A tyrosine sat in the middle of this site, on a helix, with a leucine beside it and charged residues on either side. It belonged to our target, a putative hemerythrin-like metal-binding domain-containing protein from Alphaproteobacteria.

Target sequence: MTRLKWKDEYSVGDGEIDRQHQNLFSLIDRLEDHDLDASALAITFDKLDLYVGEHFADEEEKLIACNYDDLDAHIRQHNEFRDWLNTAKESFKSANEANMSIGSNVHDFLRDWLLSHILTADQAYKDWINK

Starting antibody Fv: VH: EVKLLESGGGLVKPGGSLKLSCTASGITVELYIMSWVRQIPEKRLEWVASITQDGSTHYPDSVAGRFTISRDNVRNILYLQMSSLRSEDTALYYCARGFDMDYWGQGTLVTVSS VL: DIVMTQAAFSNPVTLGTSASISCRSTKSLLESNGDGDLYWYLQKPGQSPQLLIYQVSKLASGVPNRFSSSGSGTDFTLRISRVEAEDVGVYYCAQRVGFSITFGGGTKLEIK

This is the structural model for those sequences.
């Protein structure tokens, strides 16, 4: 129901990463699109998983390049999220029914996680990548 | 910075085989969807293979069963094994990074001719 | 099978004026059940293709905002508001459905 709205305070000062964050919010919003059936929701979930993986890789490579001192903790957060996403993806693919409620619960968790991650962990690296 | 460098192209007779390589730097190929796309001279681009982060592979019908995409995660190299080559496989072969193919190499030319 | 149709040449344009390049698909993004996507690539003379537009209308990193793209269903348009000499090349549209991607035949931008 509630769509994510990008705010300037979410910026980490890197235009490429900010664009990727906005794209991820857009993909997360599609999980509550009432025009999508169960098959289309599964495909949207797969697309989100692929984009998240590539976003985390890009972000981590930037942090490696600047020798970010809390890199290991940041990568652990990314790995924990990816493990959860893989588990949710497999559970969703196993479902034999057109049960749209699972998409709504996933949307709320993903939105809240991503926003919290941007406002805390990603803000912590802001001065490192923007020197 | 991302850099993709294809190699292994050349002249081969119909029915022959070639293995193309794409050496990557500035990225870890295992972490991205990687693809091969070919450009037939004076014709449009054609996607020919993709490999996902989990190792799943995908091909169009035009090359299925003849081409195999693979990677060496230790050396950070993407491969395209081509077999049963035909004259219509003559093309410049590019490797490309990502679901949206946002970085491309310079290509390596494969010529299939008697 | 998806066919992406483009005219081989644009209408010639004067530097500093606008240009439009059309693309039509035999499979609608609406019929793709959410897995379809539309791209635009530019291949400058002697270069490999470069991504301009993804997800119908989103600019790729580093692409100037004088480029825009719109459309839905089967019909799509790339617009260049102030054509510059560096914009010369062949513009390809492409449609992805799942992992399958199909390119158009390309439209060569001509400048008077």
């Amino acid at each position: 129901m509630t769509r994510l709205k990008w705010k300037d305070e979410y910026s980490v000062g890197d235009g490429e990463i900010d664009r990727q964050h906005q794209n991820l919010f857009s993909l997360i919003d599609r999980l509550e699109d009432h025009d999508l059936d169960a098959s289309a929701l599964a495909i949207t979930f797969d697309k989100l998983d692929l984009y998240v993986g590539e976003h985390f890789a890009d972000e981590e490579e930037k942090l490696i390049a600047c020798n970010y001192d809390d890199l290991d903790a940041h990568i652990r957060q990314h790995n924990e999220f990816r493990d959860w996403l893989n588990t949710a993806k497999e559970s969703f693919k196993s479902a034999n029914e057109a049960n749209m409620s699972i998409g709504s619960n996933v949307h709320d968790f993903l939105r809240d996680w991503l926003l919290s991650h941007i406002l805390t962990a990603d803000q912590a690296y802001k001065d490192w990548i923007n020197k | 910075e991302v850099k993709l460098l294809e190699s292994g192209g050349g002249l081969v007779k119909p029915g022959g085989s070639l293995k193309l390589s794409c050496t990557a730097s500035g990225i870890t190929v295992e972490l991205y969807i990687m693809s091969w796309v070919r450009q037939i001279p004076e014709k449009r681009l054609e996607w020919v293979a993709s490999i996902t982060q989990d190792g799943s592979t995908h091909y169009p019908d035009s090359v299925a069963g003849r081409f195999t995409i693979s990677r060496d995660n230790v050396r950070n190299i993407l491969y395209l094994q081509m077999s049963s080559l035909r004259s219509e496989d003559t093309a410049l072969y590019y490797c490309a990074r990502g679901f949206d193919m946002d970085y491309w190499g310079q290509g390596t030319l494969v010529t299939v001719s008697s | 099978d998806i066919v992406m149709t483009q005219a081989a040449f644009s209408n010639p344009v004067t530097l500093g004026t606008s240009a439009s390049i059309s693309c039509r698909s035999t499979k609608s993004l609406l019929e793709s059940n959410g897995d379809g996507d539309l791209y635009w690539y530019l291949q400058k003379p002697g270069q490999s293709p470069q991504l301009l537009i993804y997800q119908v209308s989103k600019l790729a990193s580093g692409v100037p905002n004088r480029f825009s793209s719109s459309g839905s269903g089967t019909d799509f348009t790339l617009r260049i508001s102030r054509v510059e000499a560096e914009d010369v090349g062949v513009y390809y549209c492409a449609q992805r459905v799942g992992f399958s991607i199909t390119f158009g035949g390309g439209t060569k931008l001509e400048i008077k």

Binder residues are marked HC or LC, for heavy or light chain, and numbered sequentially along each; unmarked residues are the target's. Every structure and binding outcome here was computed, and none was measured.

At the start, HC Phe99 and HC Asp100 met that tyrosine, Tyr51, while both chains gathered around Leu50. HC Tyr32 and HC Arg97 engaged Asp58, and the light chain reached Asn23. A script chose the changes, each time working from the best design so far, the reference.

## LC position 35

With methionine in place of LC Asp35, the variant was predicted to bind about as strongly as the reference. The aspartate, in CDR-L1, had no steady contact. Methionine lay against Ile43 and made a backbone hydrogen bond to Lys47, but HC Phe99 lost touch with that lysine. Gain and loss may have cancelled, and the aspartate stayed.

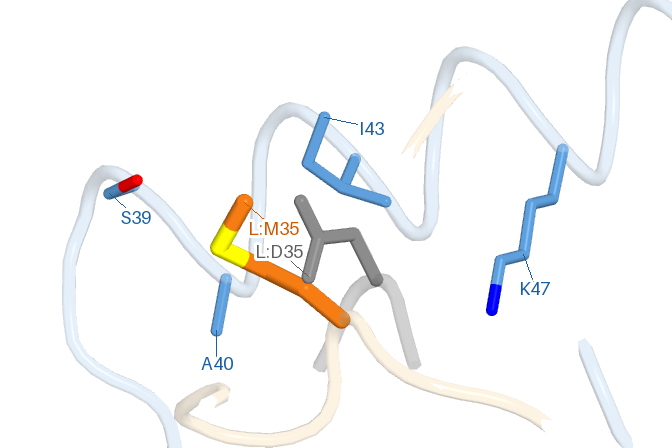
Methionine in place of LC Asp35 near Ile43 and Lys47, with the old side chain gray, the new one orange and target residues blue. Each close-up shows one of several predicted models, with close polar atoms joined by dashes; the description keeps to bonds found in a majority of the models.

## HC position 97 and LC position 39

With glycine in place of both HC Arg97 and LC Tyr39, predicted binding trailed the reference badly. The arginine, in CDR-H3, had formed a salt bridge with Asp58, whereas the tyrosine had no steady contact. The variant could not be placed reliably on the target. Losing the bridge was a plausible cause, though either glycine might have loosened its loop. Both changes were dropped.

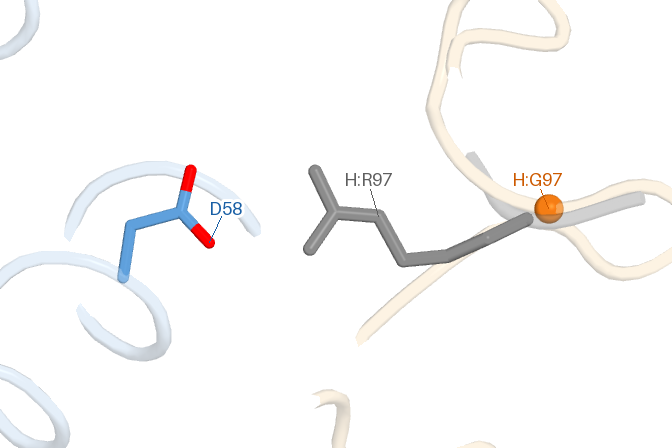
Glycine in place of HC Arg97, overlaid on the earlier pose beside Asp58.

## HC position 33

The computed verdict on valine in place of HC Ile33 was that it stabilized binding. Both side chains, in CDR-H1, rested on Leu50, and the backbone hydrogen bond to Glu54 persisted. Valine is similarly branched and one carbon smaller, so it may have fitted more easily, but the contacts did not explain the gain. This variant became the reference.

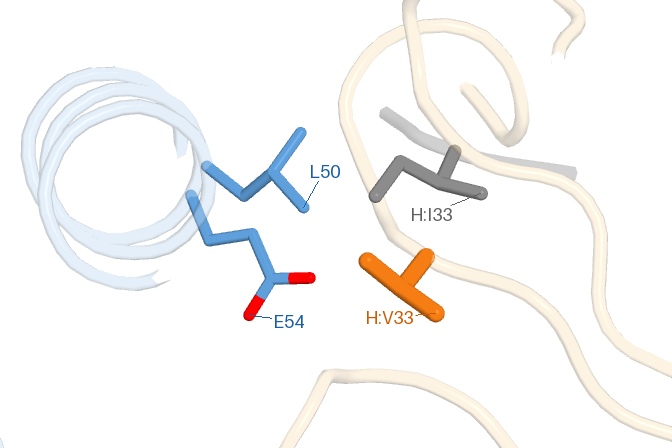
Valine in place of HC Ile33, with Leu50 and Glu54.

## HC position 99 and LC position 54

Glutamine in place of HC Phe99, together with threonine in place of LC Tyr54, greatly weakened the predicted interaction. The phenylalanine had covered Lys47 and Tyr51, its backbone bonded to Glu54, while the framework tyrosine had lain against Arg19 and Asn23. No dependable pose emerged. Trading two rings for smaller polar groups probably cost packing, though neither change could be blamed alone. Neither was kept.

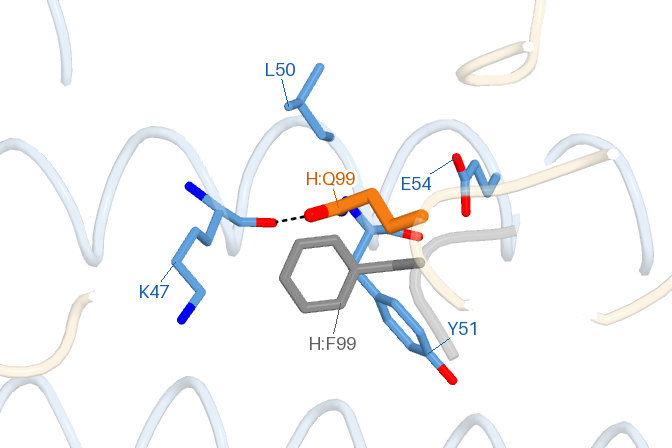
Glutamine in place of HC Phe99, with Lys47, Leu50, Tyr51 and Glu54.

## LC position 61

Assessed with alanine in place of LC Ser61, the variant bound much like the reference in the model. The serine, in CDR-L2, had only grazed Gly15 and Glu16. Alanine settled against Glu16, while LC Gln55 lost a hydrogen bond to Ser26. This small exchange at the rim was not adopted.

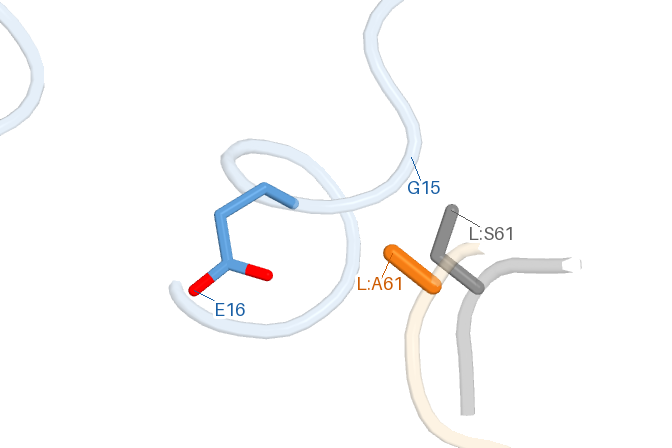
Alanine in place of LC Ser61, beside Gly15 and Glu16.

## HC position 99

With tyrosine in place of HC Phe99, predicted binding surpassed the reference. The ring still met Tyr51 and the backbone still bonded to Glu54, but the side chain now leaned on Leu50 instead of Lys47. The pose shifted, giving CDR-L1 contacts with Ser39, Ala40 and Lys47, while HC Thr52 and HC Gln53 left Leu50. No bond from the added hydroxyl appeared, so the benefit may have come from this resettling. The variant became the reference.

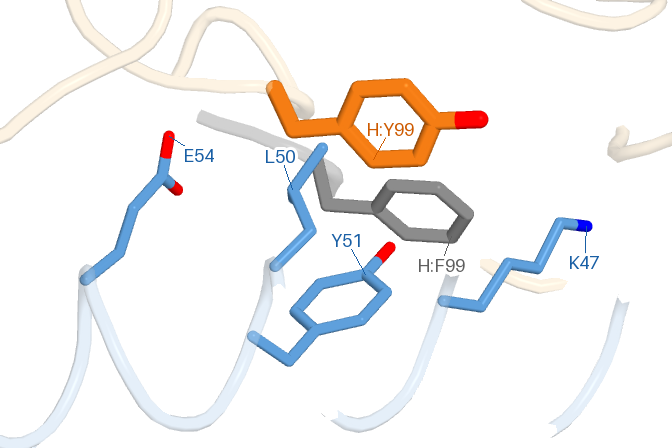
Tyrosine in place of HC Phe99, among Lys47, Leu50, Tyr51 and Glu54.

## LC position 59

Valine in place of LC Leu59 was judged about neutral for predicted binding. The leucine, in CDR-L2, had just brushed Arg19, and valine made a backbone hydrogen bond to it. Such a bond needs no particular side chain and apparently added little, so leucine stayed.

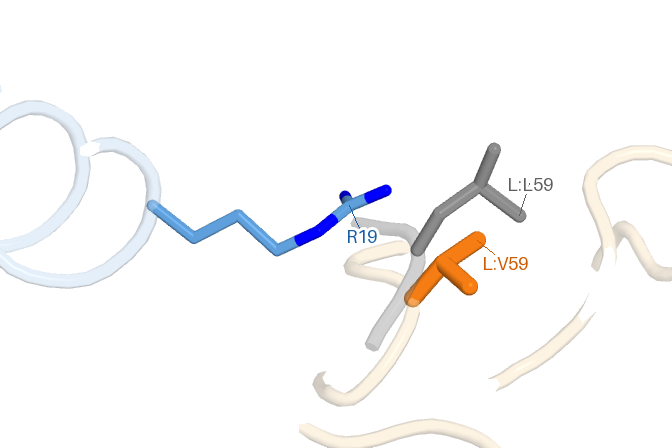
Valine in place of LC Leu59, beside Arg19.

## LC position 39

Tryptophan in place of LC Tyr39 weakened the modelled interaction. The tyrosine had lightly touched Tyr51; tryptophan found no steady partner. Elsewhere in CDR-L1, LC Glu31 gained a salt bridge to Lys47 and LC Asn33 reached Arg30 and Leu36, but hydrogen bonds to Ser39 and Lys47 and a contact with Ile43 disappeared. The larger ring may have pushed the loop into a poorer arrangement. It was discarded.

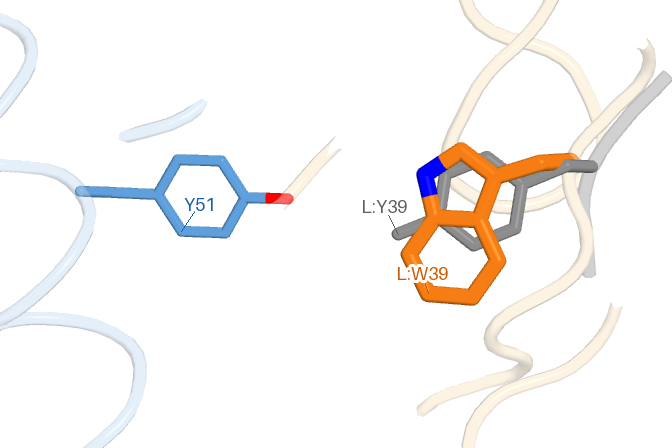
Tryptophan in place of LC Tyr39, near Tyr51.

## HC position 100

With phenylalanine in place of HC Asp100, the variant was expected to bind far less strongly than the reference. The aspartate, in CDR-H3, had both touched Tyr51 and hydrogen-bonded to it. Phenylalanine kept only the packing. CDR-L1 also lost contacts, and new ones with Glu61 and Asn23 did not compensate. This suggested that Tyr51 needed a small polar partner here, and the aspartate stayed.

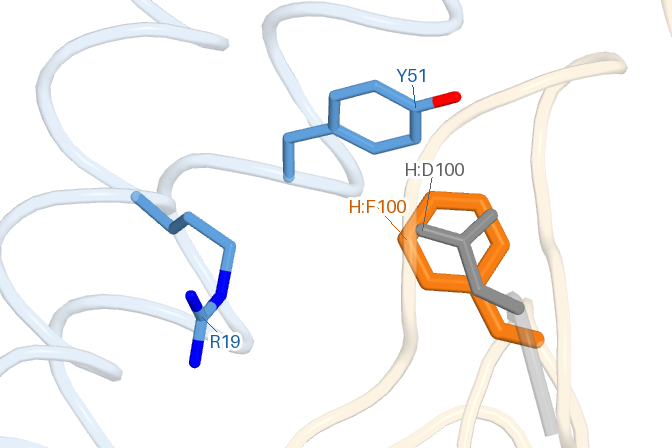
Phenylalanine in place of HC Asp100, with Arg19 and Tyr51.

## LC positions 31 and 54

With tryptophan in place of LC Glu31 and isoleucine in place of LC Tyr54, computed binding exceeded that of the reference. The glutamate had no steady contact, whereas tryptophan spread across Ser26, Leu27 and Arg30. A broad ring suits a leucine flanked by an arginine's long stem. Position 54 touched only lightly, first at Arg19 and Asn23, then at Asn23 and Tyr51.

The pose shifted again. HC Thr52 and HC Gln53 returned to Leu50 and HC Tyr99 reached Lys47, while LC Asn33 left Ser39 and Ala40. The tryptophan offered the likelier explanation, but it was never tested alone. Both changes entered the reference.

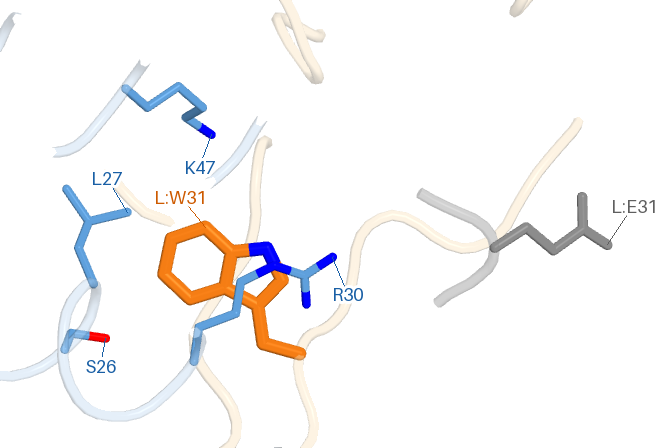
Tryptophan in place of LC Glu31, with Ser26, Leu27, Arg30 and Lys47, and the old binder overlaid on the new pose.

## LC positions 33 and 37

Tryptophan in place of LC Asn33, paired with glutamine in place of LC Asp37, was strongly destabilizing for predicted binding. The asparagine had hydrogen-bonded to Ser26 and Asp29, and the aspartate had formed a salt bridge with Lys47. The model found no convincing placement. Added bulk, lost charge or both could have been responsible, and the pair was dropped.

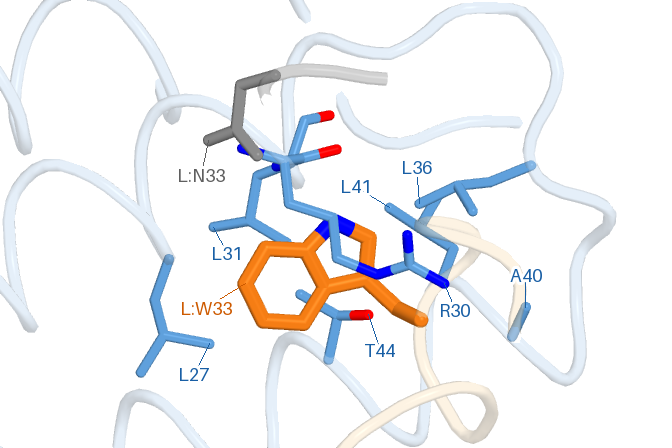
Tryptophan in place of LC Asn33, overlaid on the earlier pose near Leu27, Arg30, Leu36 and Ala40.

## HC position 28

Arginine in place of HC Thr28 left the predicted strength of the interaction about where it was. Neither residue, in CDR-H1, steadily contacted the target, so the new charge seemingly had no partner. Light-chain contacts gained at Ser26 and Gln22 brought no clear benefit, and threonine stayed.

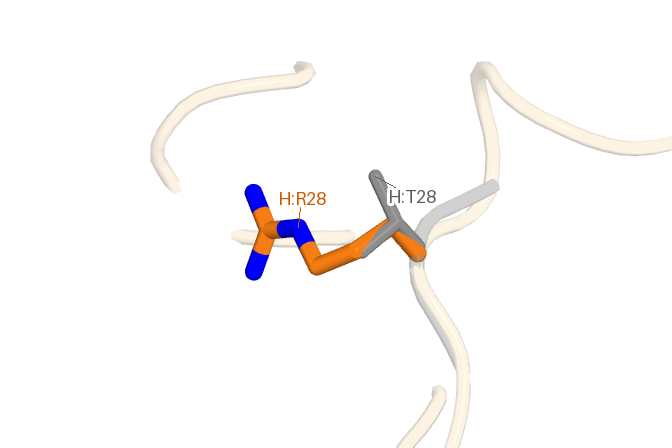
Arginine in place of HC Thr28, with no target residue close enough to draw.

## HC position 31 and LC position 37

With glycine in place of HC Leu31 and serine in place of LC Asp37, the variant was modelled as binding much more weakly than the reference. The leucine had covered Ala57, and the aspartate had paired with Lys47. No trustworthy pose remained, and neither change was kept. Both variants lacking LC Asp37 had now fared badly, which implicated its salt bridge, although each carried a second change.

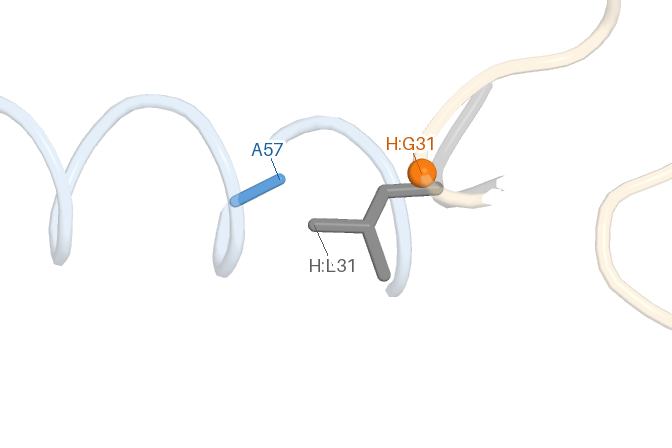
Glycine in place of HC Leu31, overlaid on the earlier pose beside Ala57.

## LC positions 39 and 61

With leucine in place of LC Tyr39 and aspartate in place of LC Ser61, predicted binding resembled that of the reference. Leucine gave up the hydrogen bond that tyrosine by then made to Tyr51. Aspartate turned serine's hydrogen bond with Arg19 into a salt bridge, but sat close to the like-charged Glu16. LC Asp37 also gained a bridge to Arg30. These effects may have offset one another, and the reference stood.

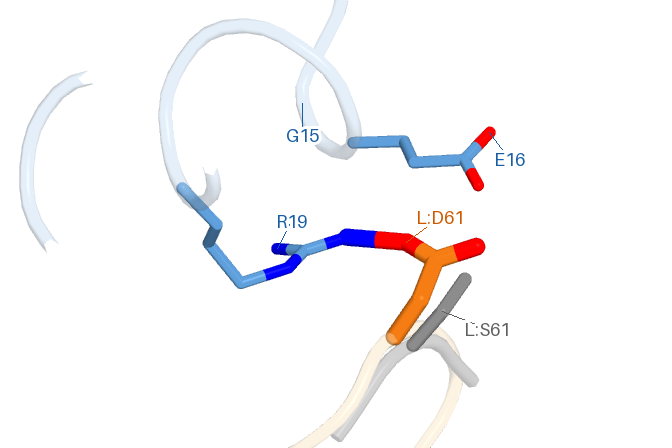
Aspartate in place of LC Ser61, with Gly15, Glu16 and Arg19.

## LC positions 33 and 98

Leucine in place of LC Asn33, with alanine in place of LC Gly98, came out roughly neutral for computed binding. Leucine exchanged the hydrogen bonds to Ser26 and Asp29 for packing against Arg3. Alanine, in CDR-L3, firmed up a faint contact with Ile43. Elsewhere, bonds formed to Ser26, Arg30 and Asp33, and one to Arg19 vanished. The asparagine's bonds thus seemed replaceable, but neither change was carried forward.

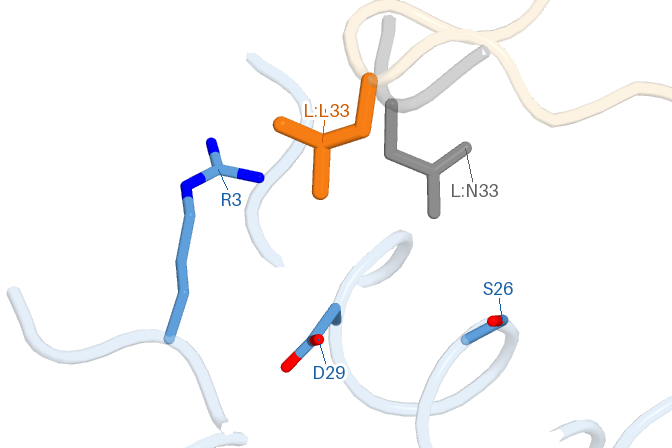
Leucine in place of LC Asn33, with Arg3, Ser26 and Asp29.

## What the predictions favored

The best design carried HC Val33, HC Tyr99, LC Trp31 and LC Ile54. It was predicted to bind far better than the start, through a confidently modelled interface.

Final sequences: VH: EVKLLESGGGLVKPGGSLKLSCTASGITVELYVMSWVRQIPEKRLEWVASITQDGSTHYPDSVAGRFTISRDNVRNILYLQMSSLRSEDTALYYCARGYDMDYWGQGTLVTVSS VL: DIVMTQAAFSNPVTLGTSASISCRSTKSLLWSNGDGDLYWYLQKPGQSPQLLIIQVSKLASGVPNRFSSSGSGTDFTLRISRVEAEDVGVYYCAQRVGFSITFGGGTKLEIK

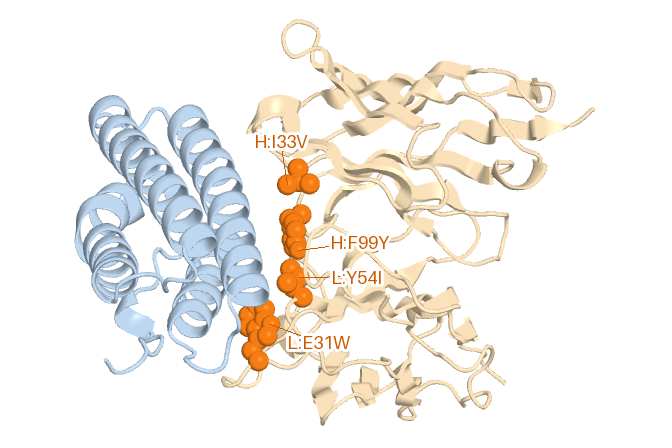
The final complex, with the target pale blue, the binder pale orange and side chains that differ from the start as orange spheres.

The predictions favored a core around Leu50, Tyr51 and Glu54, served by a compact hydrophobic residue at HC 33, tyrosine at HC 99 and a hydrogen-bonding aspartate at HC 100. They also favored tryptophan at LC 31 over Leu27 and Arg30, at least alongside isoleucine at LC 54. On evidence from paired changes only, they supported keeping HC Arg97 opposite Asp58, LC Asp37 opposite Lys47 and HC Leu31 on Ala57.

Changes at HC 28 and LC 35, 59 and 61 made little predicted difference. The things to avoid were phenylalanine at HC 100, tryptophan at LC 39, and combinations that removed either of those salt bridges or stripped the ring from HC 99.